# Editing a minibinder against dienelactone hydrolase

The binder covers a largely hydrophobic surface of dienelactone hydrolase from Enterobacteriaceae, where an exposed strand edge runs between helices.

Target sequence: MKHIQIRNSDMAWHIAANIQFPPNFDESKQYPAIISVHPFGSCKEQTSGNIYGKALAEKGYVVLAYDASFQGESGGEPRWIEDPTQRVEDISRVIDYAVTLPYVDAERIGVLGVCGGGWLCH

Starting minibinder, 91 residues: SLYEYLNVLIRAAGLLKEGGQVVILDESKHPDEVYEFVKREARRILGEEKVGFRLKPLDPKSKIYRALRAATDDPNARIQAIRRTKERQNQ

Structure prediction before any mutation:
């Protein structure tokens, strides 16, 4: 697993992401990639990253799980808010980063949206 | 709300190249309701021609769905996920 901070010239703050790699990862190959989106009130270390993202990486995907803007290790103020418009922009910025990776096939980018939250319902 | 989150995912489908998909892993007990909502809102937001194959619930019969569900049923994985969230919120 590789920890990164995504920030290009169009971004006012960084997006914190974790990259999960397939077994027998070979940097000279190109892999399909999955952007794993955590639900409202979650983070990249919960189900989207450390459970579902890890399981998908074991199936041969490069998986990028990230914290939404204003939350977790990602930047932006104010903290700990949900902004749906910014969430779409976050996904776009993570896709932009993923397609710069030499081991990612830019034609095979998908998104996993984890929803329902029942996993944290108590 | 759940519907605001689903609208994020619907709009994300518009960011993908042809053949790219947004796959929804719905942990609720009502996946058909989520699917029908996504279908209706995707038609309204993205237009009819973009909606059909880009947004779908993960197939419950697939090996990958079963692997993901088995991973979430591991009590150690659930405990660790909850602990990391609390540690983050306390920073």
């Amino acid at each position: 697993m590789k920890h990164i901070q995504i920030r290009n010239s169009d971004m006012a703050w960084h997006i914190a992401a974790n990259i999960q790699f397939p077994p027998n990862f070979d940097e000279s190959k190109q892999y399909p990639a999955i952007i794993s989106v955590h639900p409202f009130g979650s983070c990249k270390e919960q189900t989207s990253g450390n459970i579902y993202g890890k399981a998908l990486a074991e199936k041969g995907y490069v998986v990028l799980a990230y914290d939404a803007s204003f939350q977790g290790e990602s930047g932006g103020e104010p903290r700990w808010i949900e902004d749906p418009t910014q969430r779409v922009e976050d996904i776009s910025r993570v896709i932009d980063y993923a397609v710069t990776l030499p081991y990612v096939d830019a034609e095979r980018i998908g998104v996993l949206g984890v929803c329902g939250g029942g996993w944290l319902c108590h | 709300s759940l519907y605001e989150y689903l609208n994020v995912l619907i709009r994300a489908a518009g960011l993908l190249k042809e053949g790219g998909q947004v796959v929804i892993l719905d942990e609720s007990k009502h996946p058909d309701e989520v699917y029908e909502f996504v279908k209706r809102e995707a038609r309204r937001i993205l237009g009819e021609e973009k909606v059909g194959f880009r947004l779908k619930p993960l197939d419950p019969k697939s090996k990958i769905y079963r692997a993901l569900r088995a991973a979430t049923d591991d009590p150690n994985a659930r405990i660790q996920a909850i602990r990391r969230t609390k540690e983050r919120q306390n920073q």

All structures and binding outcomes here were predicted by computer, not measured.

At the start, the binder's first strand paired with the target's backbone from V111 to C115. Its first helix lay against target F40, V88 and I91, and its third against Y52 and L56. Each variant was made from the best design so far, called the parent, and compared with it. Edits always name binder residues.

## V22S

V22S was predicted to diminish binding sharply. This first-strand valine had rested against target V111, and with serine the binder could not be placed reliably. The small polar group probably could not replace valine's hydrophobic contact.

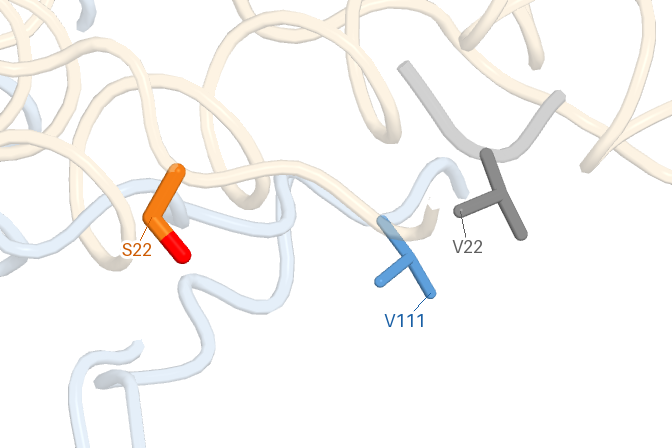
V22S laid onto the parent's pose beside target V111, with the old side chain gray, the new one orange and target residues blue. Throughout, dashed lines are the polar contacts of just the one model drawn; only those that persist from model to model count as bonds in the text.

## L16Q

With L16Q, predicted affinity was far lower. The leucine, in the loop after the first helix, had also touched target V111. No dependable binding mode emerged, suggesting that a polar amide suited this greasy patch poorly.

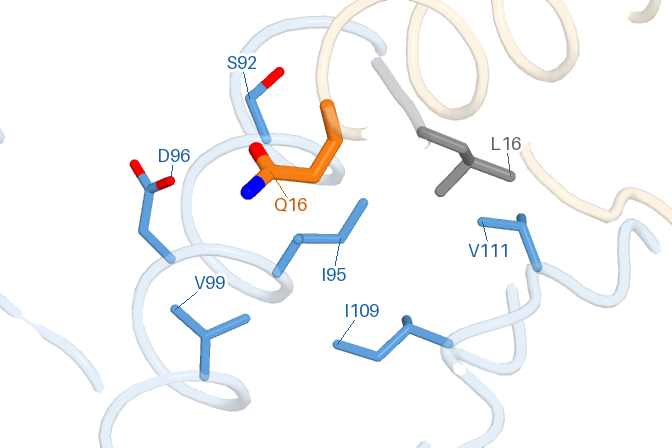
L16Q with target residues including I95, I109 and V111.

## Q80E

Q80E improved predicted binding and was carried forward. Neither side chain at this third-strand position kept in contact with the target, so the contacts did not explain why adding a negative charge helped.

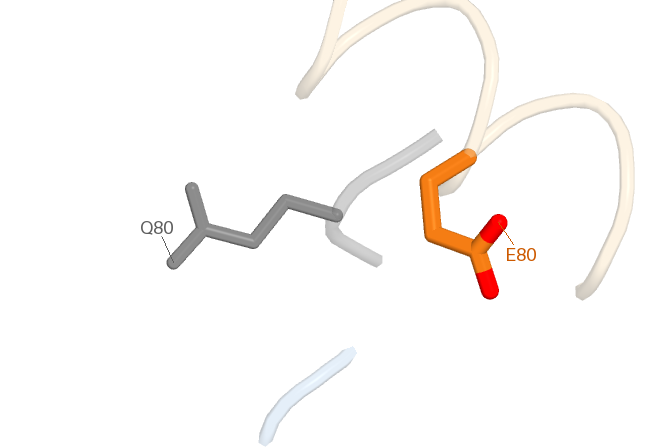
Q80E, with the old binder laid onto the new pose and no target residue close enough to draw.

## V22Y

For V22Y, predicted binding was greatly reduced. Valine's contact with target V111 gave way to an uncertain placement of the whole binder. Together with the serine result, this suggested a need for a compact, nonpolar side chain.

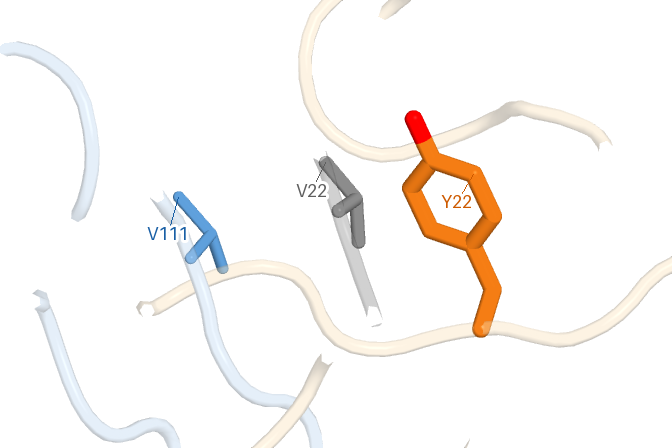
V22Y laid onto the parent's pose, next to target V111.

## I24F + R69F + R84K

I24F + R69F + R84K gave much lower predicted affinity. In the first strand, F24 leaned on target C115, which isoleucine had only grazed. However, K84 in the third strand lost arginine's contact with target Q46, and binder L15 and D26 lost target I95 and C115, respectively. Position 69 in the third helix stayed off the interface. The losses may have outweighed the gain, but no single edit could be blamed.

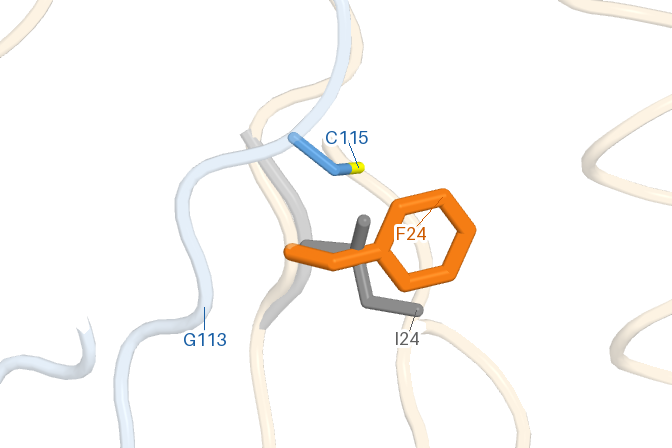
I24F beside target G113 and C115.

## Y5R

Y5R was predicted to diminish binding severely. The first-helix tyrosine had nestled against target H38, P39 and F40 while hydrogen-bonding to the backbone of V37 and V114. Arginine yielded no trustworthy complex, plausibly because a flexible, charged chain filled this niche less well than a ring.

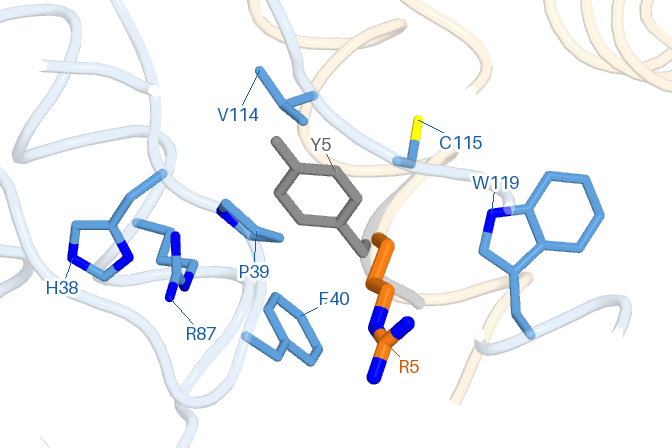
Y5R among target residues including H38, P39, F40 and V114.

## Q21E + D26V + Q89R

Q21E + D26V + Q89R was predicted to boost binding greatly and became the parent. In the first strand, E21 kept the backbone hydrogen bond to target V111, while V26 touched C115 more lightly than aspartate had. Loop position 89 had no lasting contact before or after.

The binder shifted, bringing its L6 against target C115 and its I64 against target I34 and Y61, although other contacts lapsed, including that of binder L16 with target V111. The new hydrophobic packing may explain the gain, which belonged to the edits as a group.

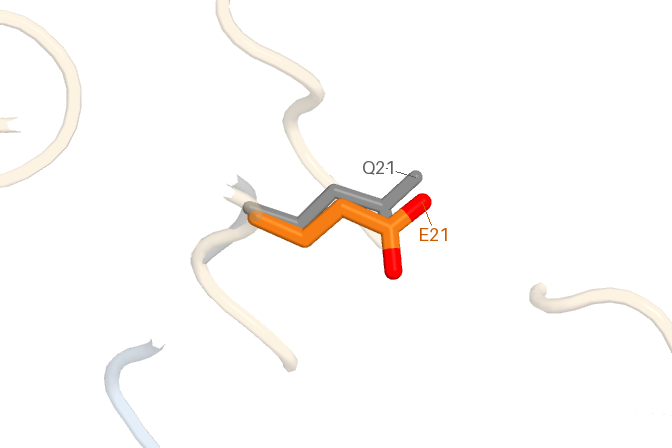
Q21E, with no target residue near enough to appear.

## L9P

L9P left predicted affinity far lower. Leucine had reached from the first helix to target V37 and G113, whereas proline held neither. The binder moved, and its E4 and Y5 lost interactions too. Proline lacks a backbone amide hydrogen, so it may also have distorted the helix.

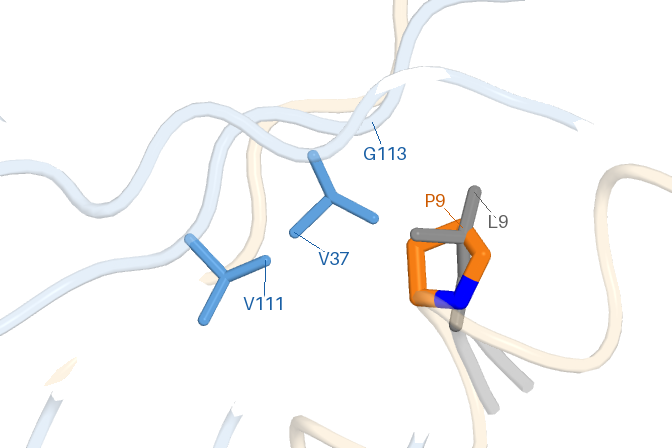
L9P near target V37, V111 and G113.

## Y5F

After Y5F, predicted binding was essentially unchanged, and the parent was kept. Phenylalanine gave up the hydrogen bonds to the target backbone but stayed against H38, P39 and F40. The ring therefore seemed to matter more than the hydroxyl.

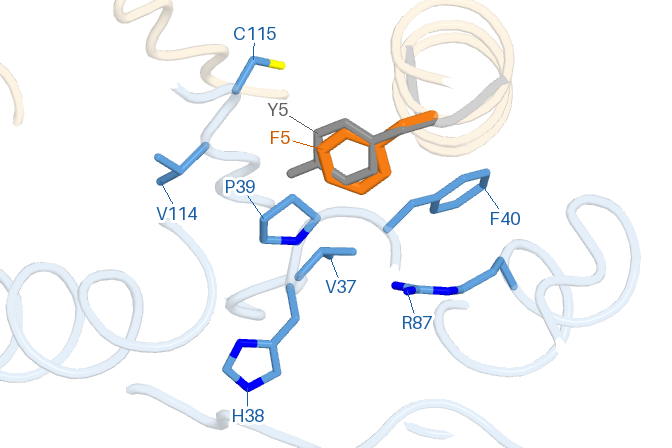
Y5F with target residues including V37, H38, P39, F40 and V114.

## E21Q + V26D + E80Q

E21Q + V26D + E80Q greatly reduced predicted binding. These reversions left only R89 differing from the start. Q21 kept its backbone bond, D26 regained fuller contact with target C115, and Q80 stayed off the interface. The binder shifted, separating its L6 from target C115 and its I64 from target I34. R89 alone appeared insufficient to sustain the earlier gains.

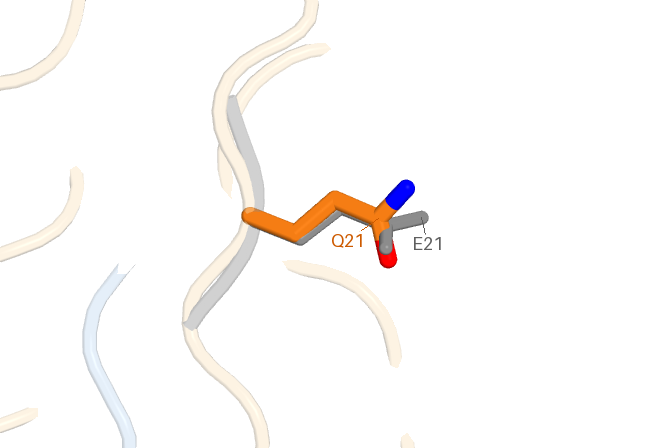
E21Q, with no target residue within drawing range.

## L9G + L25A + A71L

With L9G + L25A + A71L, predicted affinity was much lower. Glycine lost leucine's contacts with target V37 and G113. A25 preserved the strand pairing but no longer reached target Y52, while L71 in the third helix kept Y52 and added target I51. That addition probably could not make up for trimming the other side chains.

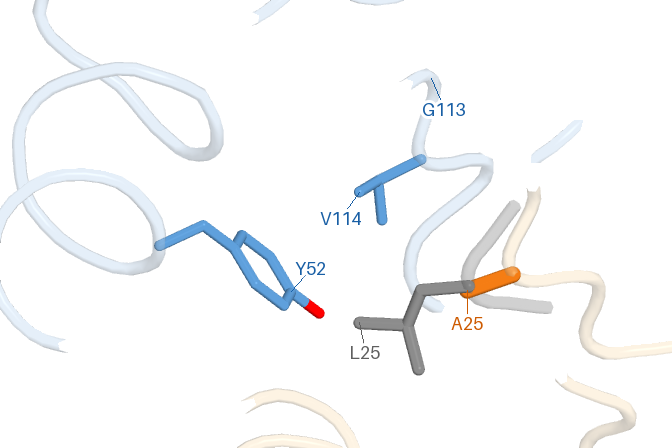
L25A beside target Y52, G113 and V114.

## V8D + L9K + A67V

V8D + L9K + A67V was predicted to diminish binding steeply. In the parent, V8 had met target F40, P84, R87 and V88, L9 had met V37 and G113, and third-helix A67 had met A55, L56 and K59. The variant had no reliable placement. Burying charges on the first helix's hydrophobic face was a likely cause, though the bulkier V67 could have contributed.

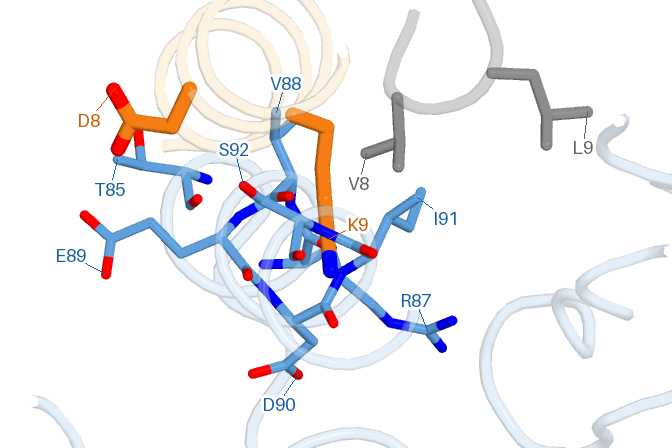
V8D and L9K laid onto the parent's pose, near target residues including R87, V88 and I91.

## L16K

L16K made predicted affinity far lower. The loop leucine, which in this parent lay against target I109, gave way to a charge, and the complex became uncertain. As with glutamine, a polar tip seemed unwelcome here.

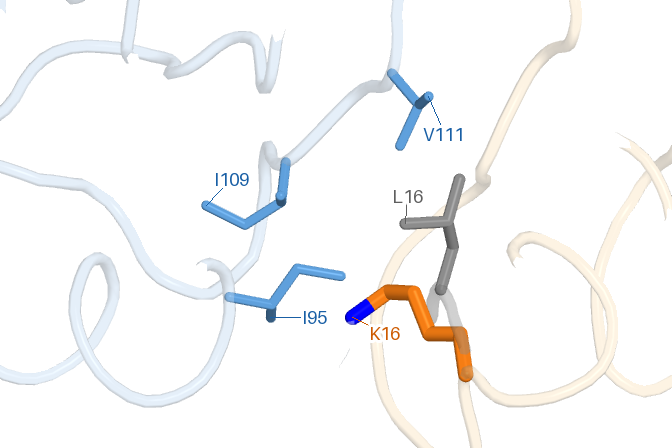
L16K laid onto the parent's pose, with target I95, I109 and V111.

## Y5H + E21I + K63L

Y5H + E21I + K63L left predicted binding about the same and was not adopted. Histidine retained ring contacts with target P39 and F40 and a hydrogen bond to the V114 backbone. I21 still paired with target V111, as expected for a bond between backbones, and third-helix L63 only brushed target K59 and Y61, as lysine had. Each edit looked tolerable, although opposing effects could have cancelled.

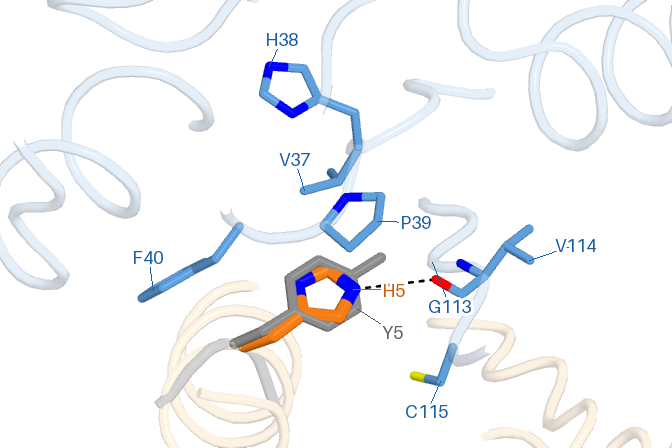
Y5H amid target residues including P39, F40 and V114.

## V23I + I64F + L68V

For V23I + I64F + L68V, predicted binding was strongly reduced. I23 maintained the strand pairing and the contact with target L112. In the third helix, F64 kept target L56 but lost I34 and Y61, while V68 kept target Y52 but traded L56 and L112 for A55. The binder also shifted. All these side chains were hydrophobic, so shape was probably the problem.

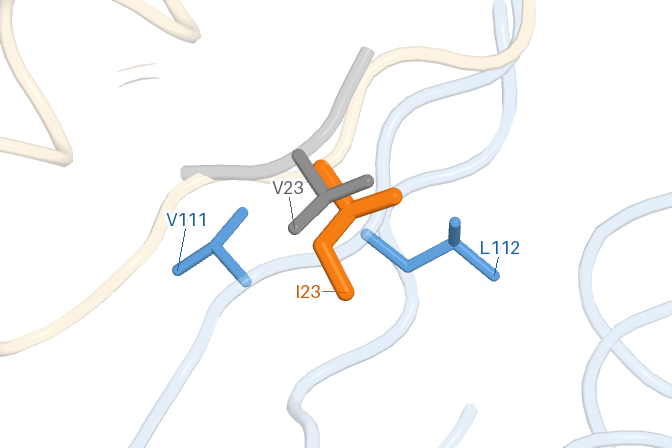
V23I next to target V111 and L112.

## L9Y + L16A + E27D

L9Y + L16A + E27D resulted in far lower predicted affinity. The leucines had touched target V37, G113 and I109, and first-strand E27 had hydrogen-bonded to target Y52 and the C115 backbone. No convincing bound arrangement remained. Crowding at 9, a cavity at 16 and shorter reach at 27 were all possible causes.

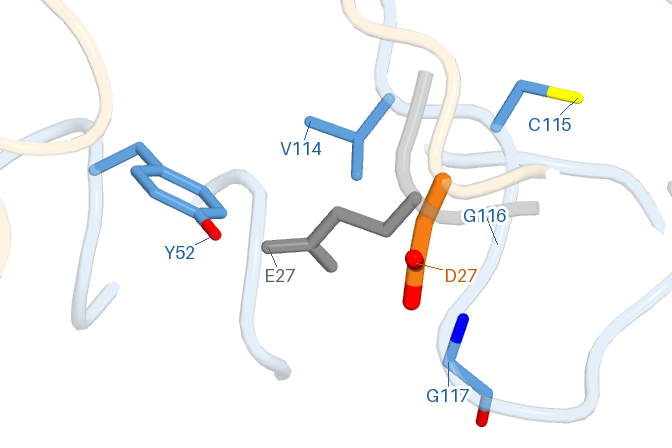
E27D laid onto the parent's pose, near target residues including Y52 and C115.

## L16M

L16M reduced predicted binding, so the parent stood. Methionine touched target V111 instead of I109, and binder L15, K17 and I64 lost contacts with target I95, E107 and I34, respectively. The setback was milder than with glutamine or lysine, suggesting that hydrophobicity helped but leucine's branched shape fitted better.

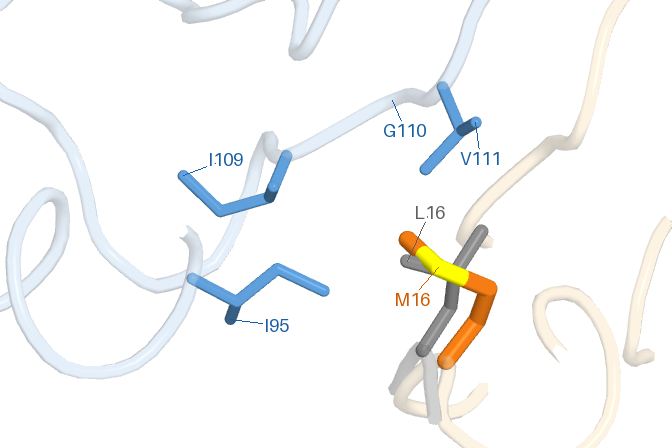
L16M with target I95, I109, G110 and V111.

## What the target wants from a binder

The best design carried Q21E + D26V + Q80E + Q89R. Its predicted affinity was far higher than at the start, and its interface was modelled with confidence.

Final sequence: SLYEYLNVLIRAAGLLKEGGEVVILVESKHPDEVYEFVKREARRILGEEKVGFRLKPLDPKSKIYRALRAATDDPNARIEAIRRTKERRNQ

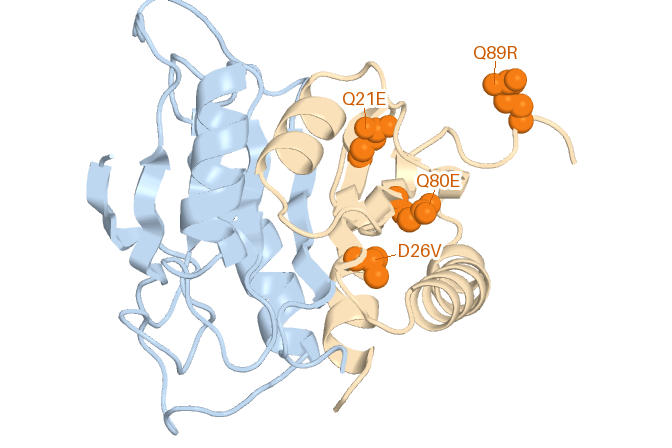
The final complex, with the target pale blue, the binder pale orange and side chains that differ from the start as orange spheres.

The predictions favored a binder strand, residues 21 to 27, paired with the target's V111 to C115 edge and flanked by closely fitting hydrophobic groups. On the binder, they preferred a ring at 5, compact valine at 22, and leucine at 9 and 16. Combined edits gave less direct support for keeping V8, L25, I64 and L68 for packing, and E27 for its hydrogen bond to target Y52.

The predicted gains came from positions whose side chains had little or no target contact in the final design, and the larger gain accompanied a shift in pose. The predictions thus favored varying the margins while avoiding polar or charged groups at the hydrophobic contacts, proline or glycine at 9, and changes of size or shape in the aliphatic anchors.